# Tuning a nanobody against a DUF2564 family protein

The target is a DUF2564 family protein from Anaerobacillus.

Target sequence: MGSIPVEQAMLAIQQAKVAIQQGLKRTDSEQFSAVEKQLQQALQIIDDAKQKSSANEGQLLEQANVAVLDTIEQLQQTKLPPNLQNG

Starting nanobody, numbered sequentially along the chain: QVQLQESGGGLVQPGGSLRLSCSASGSLFSSYRMGWYRQALGKQRELVANILPDGRTFYIDSVKGRFTISRDNAKNMVYLQMNSLKPEDTAVYFCNALLVLSDGDSLIELYWGQGTQVTVSS

Co-folded model of the target and the binder:
Amino acid sequence: MGSIPVEQAMLAIQQAKVAIQQGLKRTDSEQFSAVEKQLQQALQIIDDAKQKSSANEGQLLEQANVAVLDTIEQLQQTKLPPNLQNG
Amino acid sequence: QVQLQESGGGLVQPGGSLRLSCSASGSLFSSYRMGWYRQALGKQRELVANILPDGRTFYIDSVKGRFTISRDNAKNMVYLQMNSLKPEDTAVYFCNALLVLSDGDSLIELYWGQGTQVTVSS
Repeated sequence: MGSIPVEQAMLAIQQAKVAIQQGLKRTDSEQFSAVEKQLQQALQIIDDAKQKSSANEGQLLEQANVAVLDTIEQLQQTKLPPNLQNG
Repeated sequence: QVQLQESGGGLVQPGGSLRLSCSASGSLFSSYRMGWYRQALGKQRELVANILPDGRTFYIDSVKGRFTISRDNAKNMVYLQMNSLKPEDTAVYFCNALLVLSDGDSLIELYWGQGTQVTVSS
């Protein structure tokens, strides 16, 4: 199903939520970067798919887009070391 | 490092219009994915619209046809034109900036403004 972008988004979201729940910190930079890359890829795939979407797929892609952005926000709150919030 | 400042909120009657502005400090503005989120009292913050570095835009269904996001890279500004406002649009509106780097480090940086209140009430 035109589910590939949505499925990749949901997998990336699930991996990020597990990492957040397990206390992944910025000092685990390889694991943190792997999660970031999956979320970046999901965003890119969603953005590209929205150019080609039918009306049916467009709604699902919007929902996935929102979910990925919310997950990035949650991940970012665990990424910054102390005192980087001023940047 | 980016500081964001929203303006343009206020009280408006249903059917009215407002234009929100967000100014951004710092460099690399043209590389950021810019967005507007909103949070109504007692609810979770939700995406309203975003605009990519290449100009593509995305909107949630409840605002399509009524809201328009745009950006001015020369002035480091992003805008949200809100038309046909409804009471359910009442919320604090936040601008955000997301930098997603695709080279070696895969760095993601996310910055938020302080928010501007929009109240739609008769």

All structures and binding outcomes here are computed predictions, not laboratory measurements.

## 1. L52V and G104L

Together, L52V and G104L in the binder are expected to lower affinity for the target. In the parent, meaning the best design so far, Leu52 of the CDR2 loop rests against target Asp47, while Gly104 of CDR3 grazes target Lys37. The candidate has no reliable pose, so its contacts cannot explain the loss. The starting design remains the parent.

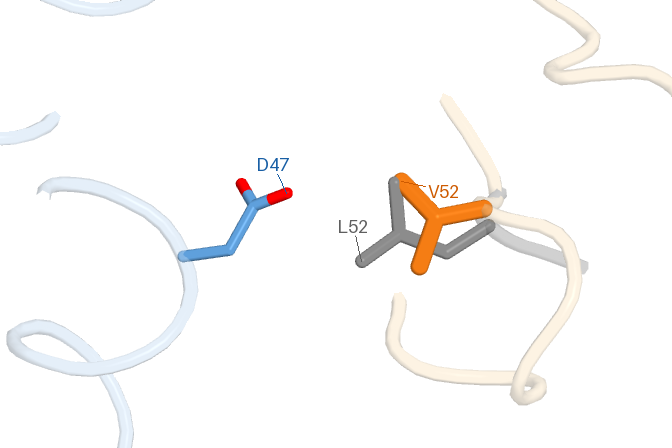
L52V is overlaid on the parent's pose near target Asp47, with the old side chain gray, the new one orange and the target blue. Throughout, dashed lines are the polar contacts of just the one model drawn; the description keeps to bonds found in a majority of the models.

## 2. L98Y and L110K

Predicted binding after L98Y and L110K is reduced. In the parent's CDR3, Leu98 sits against target Ile72, and Leu110 against target Glu73 and Gln76. A lysine might seem a natural partner for that glutamate, but no dependable pose emerges to support the pairing. Both changes are dropped.

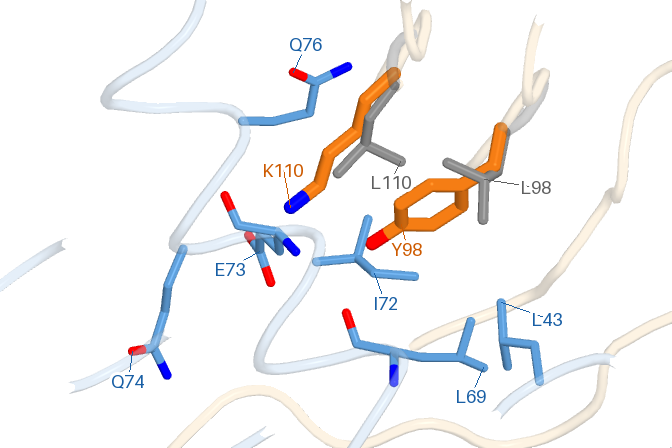
L98Y and L110K are overlaid on the parent's pose near target Leu43, Ile72, Glu73 and Gln76.

## 3. S106F and I108L

The binder bearing S106F and I108L is predicted to stick to the target far better than the parent. In CDR3, Phe106 keeps serine's contact with target Lys37 and also reaches target Gln40. Binder Leu108 still lies against target Glu36 and Ile72, but gives up isoleucine's contact with target Gln40 and its backbone hydrogen bonds to target Gln76 and Lys79.

The whole pose shifts. In the framework, binder Tyr37 gains a hydrogen bond to target Asn65 and binder Arg45 a salt bridge to target Asp70, while in CDR2, Arg56 lets go of target Asp47. The benefit may come from this reseating, and neither change can be credited alone. This candidate becomes the parent.

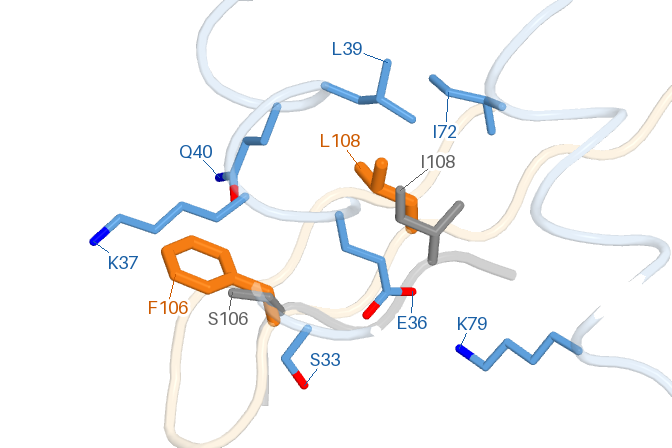
S106F and I108L are shown with target Glu36, Lys37, Gln40 and Ile72.

## 4. L98K and S102F

L98K with S102F appears to impair predicted binding severely. In the parent, Leu98 meets target Ile72, while Ser102, also in CDR3, only brushes target Gln40. The candidate cannot be placed with confidence. A charge beside a hydrophobic residue is a plausible cost, though the phenylalanine could contribute. The parent stays.

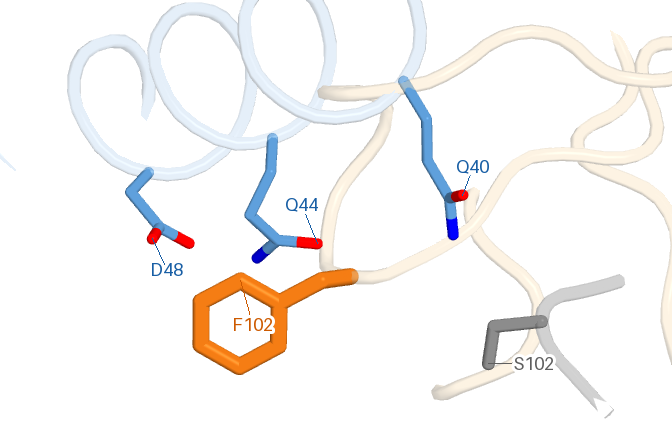
S102F is overlaid on the parent's pose near target Gln40, Gln44 and Asp48.

## 5. F58D

In the computational screen, F58D is predicted to weaken binding. Phe58 in the binder's CDR2 leans on target Lys50. Aspartate keeps that contact and adds a salt bridge, but binder Asn50 loses its hydrogen bond to the same lysine. The new charge pair may not repay the loss of that bond and of the ring's nonpolar surface. Phenylalanine is retained.

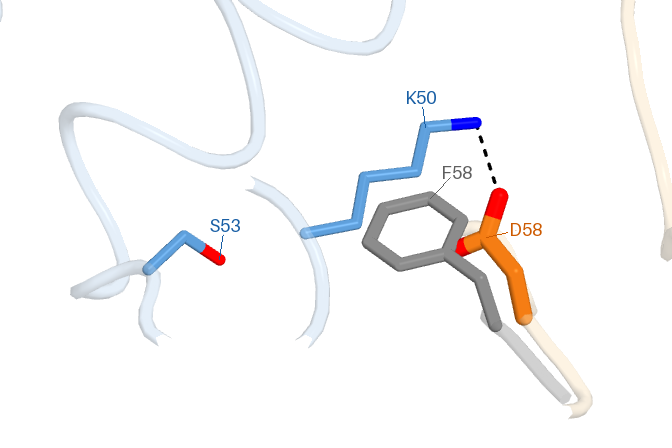
F58D is shown with target Lys50 and Ser53.

## 6. R33L and L101H

As modelled, R33L and L101H leave the binder much worse at binding the target. The parent's Arg33, in CDR1, touches target Leu43, forms a salt bridge with target Asp47 and hydrogen bonds to target Asn65, although it lies near the like charge of target Lys50. Leu101 in CDR3 hardly reaches target Gln40. No convincing pose results. Losing arginine's polar bonds is the likelier cause, but the changes are not separated, and neither is kept.

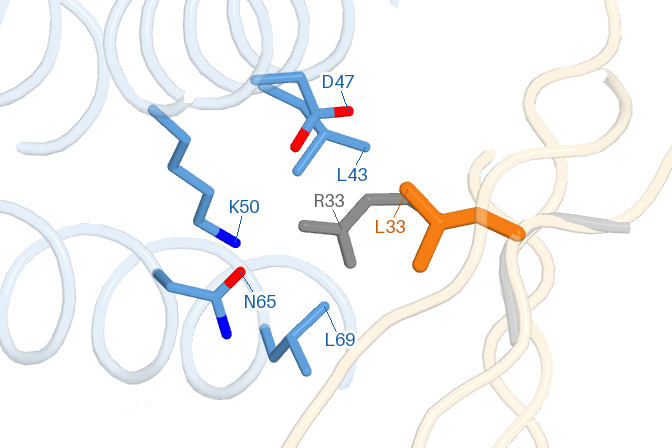
R33L is overlaid on the parent's pose near target Leu43, Asp47, Lys50 and Asn65.

## 7. T57I and L110R

T57I and L110R in the binder are expected to lower affinity sharply. Thr57 in CDR2 only skims target Gln51, whereas binder Leu110 nestles against target Leu69, Ile72 and Glu73, with a backbone hydrogen bond to target Gln76. The candidate's placement is uncertain, but this partly hydrophobic patch may suit a charged side chain poorly, as candidate 2 also suggests. The parent is unchanged.

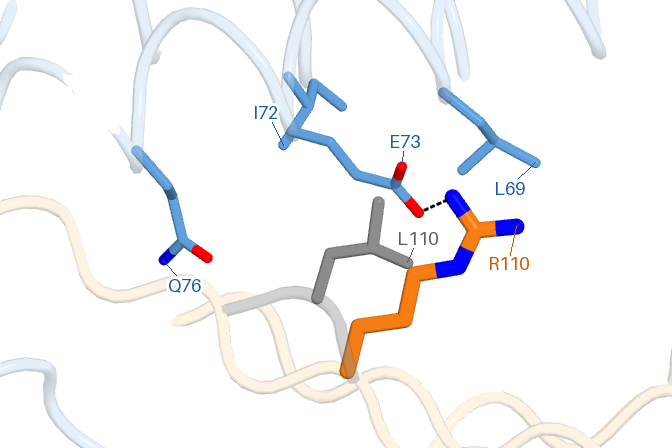
L110R is shown with target Leu69, Ile72, Glu73 and Gln76.

## 8. F106S and E109R

Computed binding after F106S and E109R is improved. Binder position 106 returns to serine, trading its packing against target Lys37 and Gln40 for a glancing contact with target Glu36. Binder Glu109 scarcely meets target Gln76, and the arginine replacing it lies near target Lys79, another positive charge. These contacts do not explain the gain. Both changes pass into the new parent, alongside Leu108.

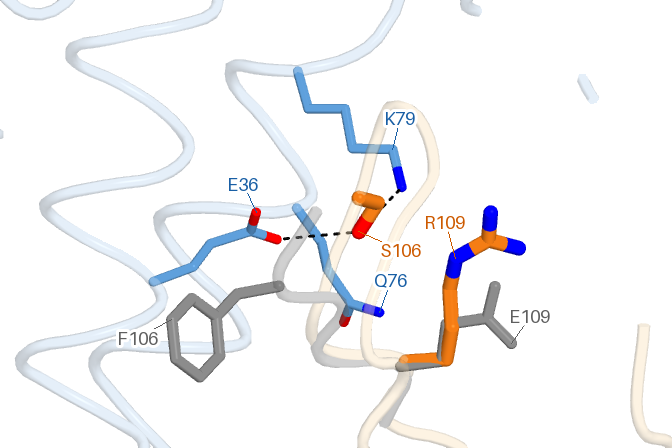
F106S and E109R are shown near target Glu36, Gln76 and Lys79, with the earlier binder overlaid on the candidate's pose.

## 9. L98A

The binder bearing L98A is predicted to hold the target far less well than the parent. Alanine loses leucine's contact with target Ile72 and only grazes target Leu43. Binder Arg33 gains some packing against target Asp47, evidently too little to compensate. This single change isolates position 98, where the short side chain probably leaves a gap in the hydrophobic contact. Leucine stays.

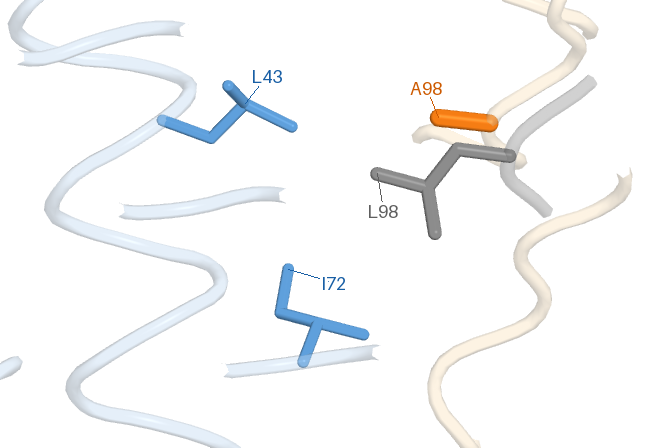
L98A is shown with target Leu43 and Ile72.

## 10. F58R and L108D

F58R with L108D appears to do great harm to modelled binding. The parent's Phe58 lies against target Lys50, and its Leu108 against target Glu36 and Ile72, with a backbone hydrogen bond to that glutamate. Each change could bring like charges together, although with no trustworthy pose this remains an inference. Neither is carried forward.

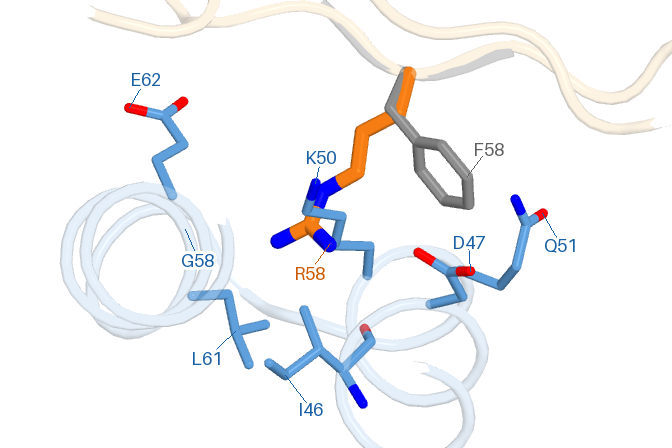
F58R is overlaid on the parent's pose near target Asp47, Lys50, Gln51 and Glu62.

## 11. F58L

The computation predicts that F58L strengthens binding. Where phenylalanine rests only on target Lys50, leucine contacts target Asp47, Lys50 and Gln51, perhaps because a branched side chain fits this helix better than a flat ring.

Nearby contacts adjust too. Binder Asp61 gains a salt bridge to target Lys50, and binder Arg56 a hydrogen bond to target Gln51. Binder Asn50 switches its hydrogen bond from target Lys50 to target Asn65, while binder Arg33 loses its bond to that asparagine but escapes the lysine's positive charge. This candidate becomes the parent.

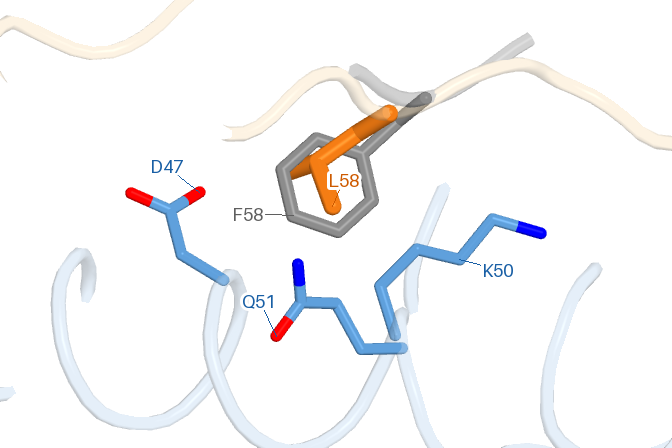
F58L is shown with target Asp47, Lys50 and Gln51.

## 12. N96I and D105W

In the prediction, N96I and D105W leave the binder far worse at binding. Both CDR3 positions make only marginal contact: 96 with target Leu69 before and after, and 105 with target Arg26 and Phe32 before and target Ser33 after. Elsewhere, the newly gained hydrogen bonds of binder Asn50 and Arg56 disappear, binder Leu47 leaves target Glu62, and binder Arg109 approaches the like charge of target Arg26. The damage may therefore be indirect. The parent stands.

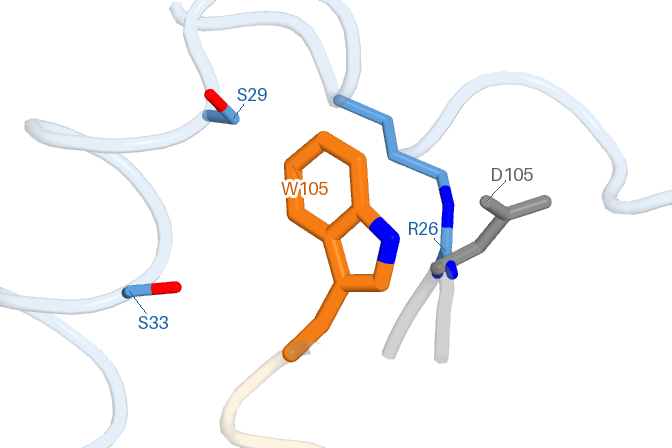
D105W is shown near target Arg26, Ser29 and Ser33, with the parent overlaid on the candidate's pose.

## 13. L52N and S106R

L52N and S106R are expected to lower affinity greatly. Binder Asn52 replaces packing against target Asp47 with a hydrogen bond. Ser106, which in this parent hydrogen bonds to target Glu36, gives way to an arginine that forms a salt bridge there and bonds to the backbone of target Leu84.

However, the pose shifts, and binder Arg33, Tyr37 and Leu47 lose their packing against target Leu43, Val66 and Asn65, respectively. The new polar bonds seem not to offset this, and both changes are discarded.

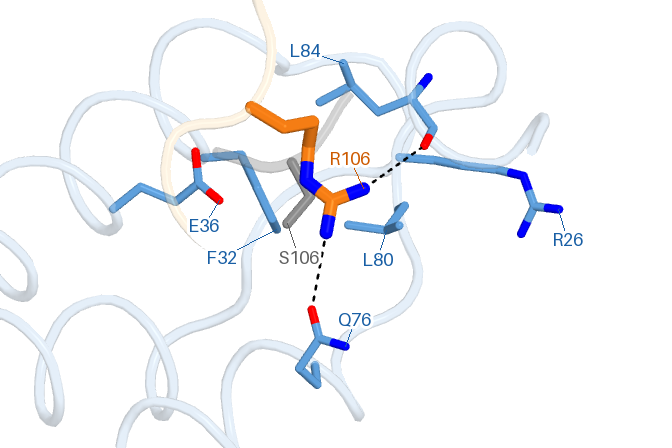
S106R is shown with target Arg26, Phe32, Glu36 and Leu84.

## 14. L98R

Predicted binding after L98R is greatly reduced. The parent's Leu98 sits against target Ile72, whereas the candidate finds no credible pose. Arginine is probably too long and too polar for this site. Taken with the alanine result, this suggests that both size and nonpolar character matter. Leucine is kept.

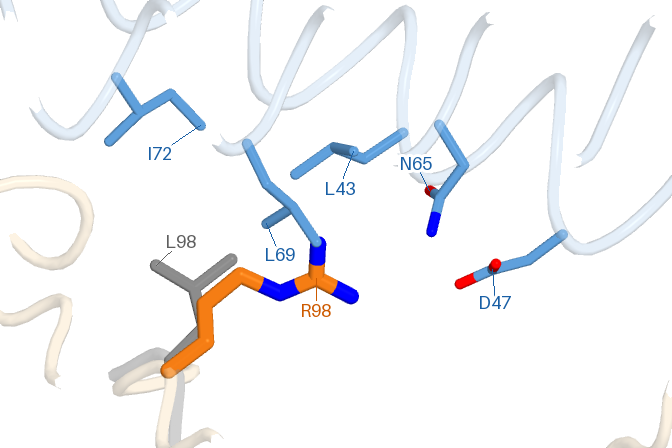
L98R is shown with target Leu43, Leu69 and Ile72.

## 15. V100F

The binder bearing V100F is predicted to stick about as well as the parent. Valine and phenylalanine at this CDR3 position both lie against target Gln40, so the ring seems to find room but no additional partner. The parent keeps valine.

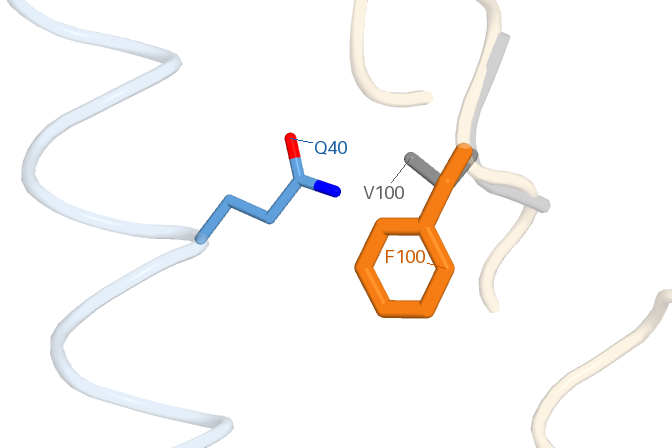
V100F is shown with target Gln40.

## 16. R33I and L108Q

R33I with L108Q appears to impair computed binding heavily. Isoleucine cannot reproduce the salt bridge from binder Arg33 to target Asp47, and glutamine puts a polar group where binder Leu108 fits against target Glu36, Gln40 and Ile72. Either could matter, and there is no reliable pose to distinguish them. Neither is kept.

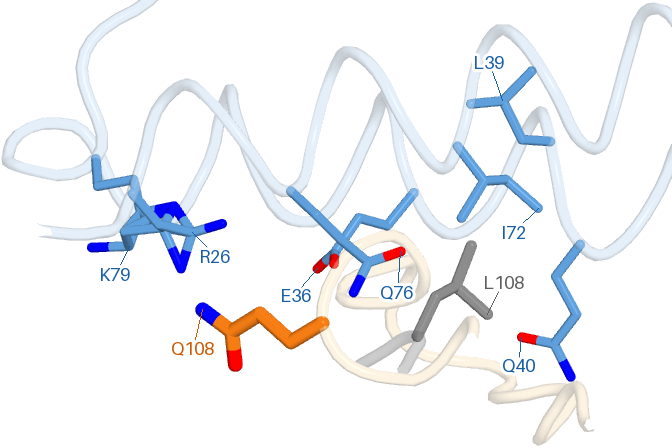
L108Q is overlaid on the parent's pose near target Glu36, Gln40 and Ile72.

## What the predictions favor

The best design overall is candidate 11, which differs from the start by F58L, I108L and E109R. It is predicted to bind far better than the starting nanobody, with moderate confidence in the modelled interface.

Final sequence: QVQLQESGGGLVQPGGSLRLSCSASGSLFSSYRMGWYRQALGKQRELVANILPDGRTLYIDSVKGRFTISRDNAKNMVYLQMNSLKPEDTAVYFCNALLVLSDGDSLLRLYWGQGTQVTVSS

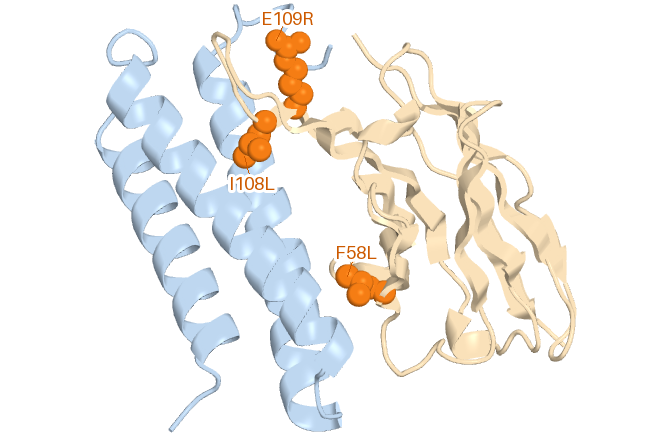
The final complex shows the target in pale blue and the binder in pale orange, with side chains that differ from the start as orange spheres.

The predictions favor medium-sized hydrophobic side chains against this target's helices. Binder Leu98, Leu108 and Leu110 converge on target Ile72. The evidence is clearest at 98, where alanine and arginine each cost a great deal, while 108 and 110 change only in pairs. At binder position 58, beside target Lys50, leucine is preferred to phenylalanine, and phenylalanine to aspartate. Binder position 100 accepts valine or phenylalanine.

Around this packing, the favored design keeps salt bridges from binder Arg33, Arg45, Arg56 and Asp61 to target Asp47, Glu73, Asp48 and Lys50, respectively, and hydrogen bonds from binder Tyr37 and Asn50 to target Asn65.

The predictions argue against shrinking or charging binder position 98 and, less directly, against replacing its Arg33 or putting polar or charged side chains at 108 and 110. They also give little reason to add a salt bridge at the expense of existing packing or hydrogen bonds.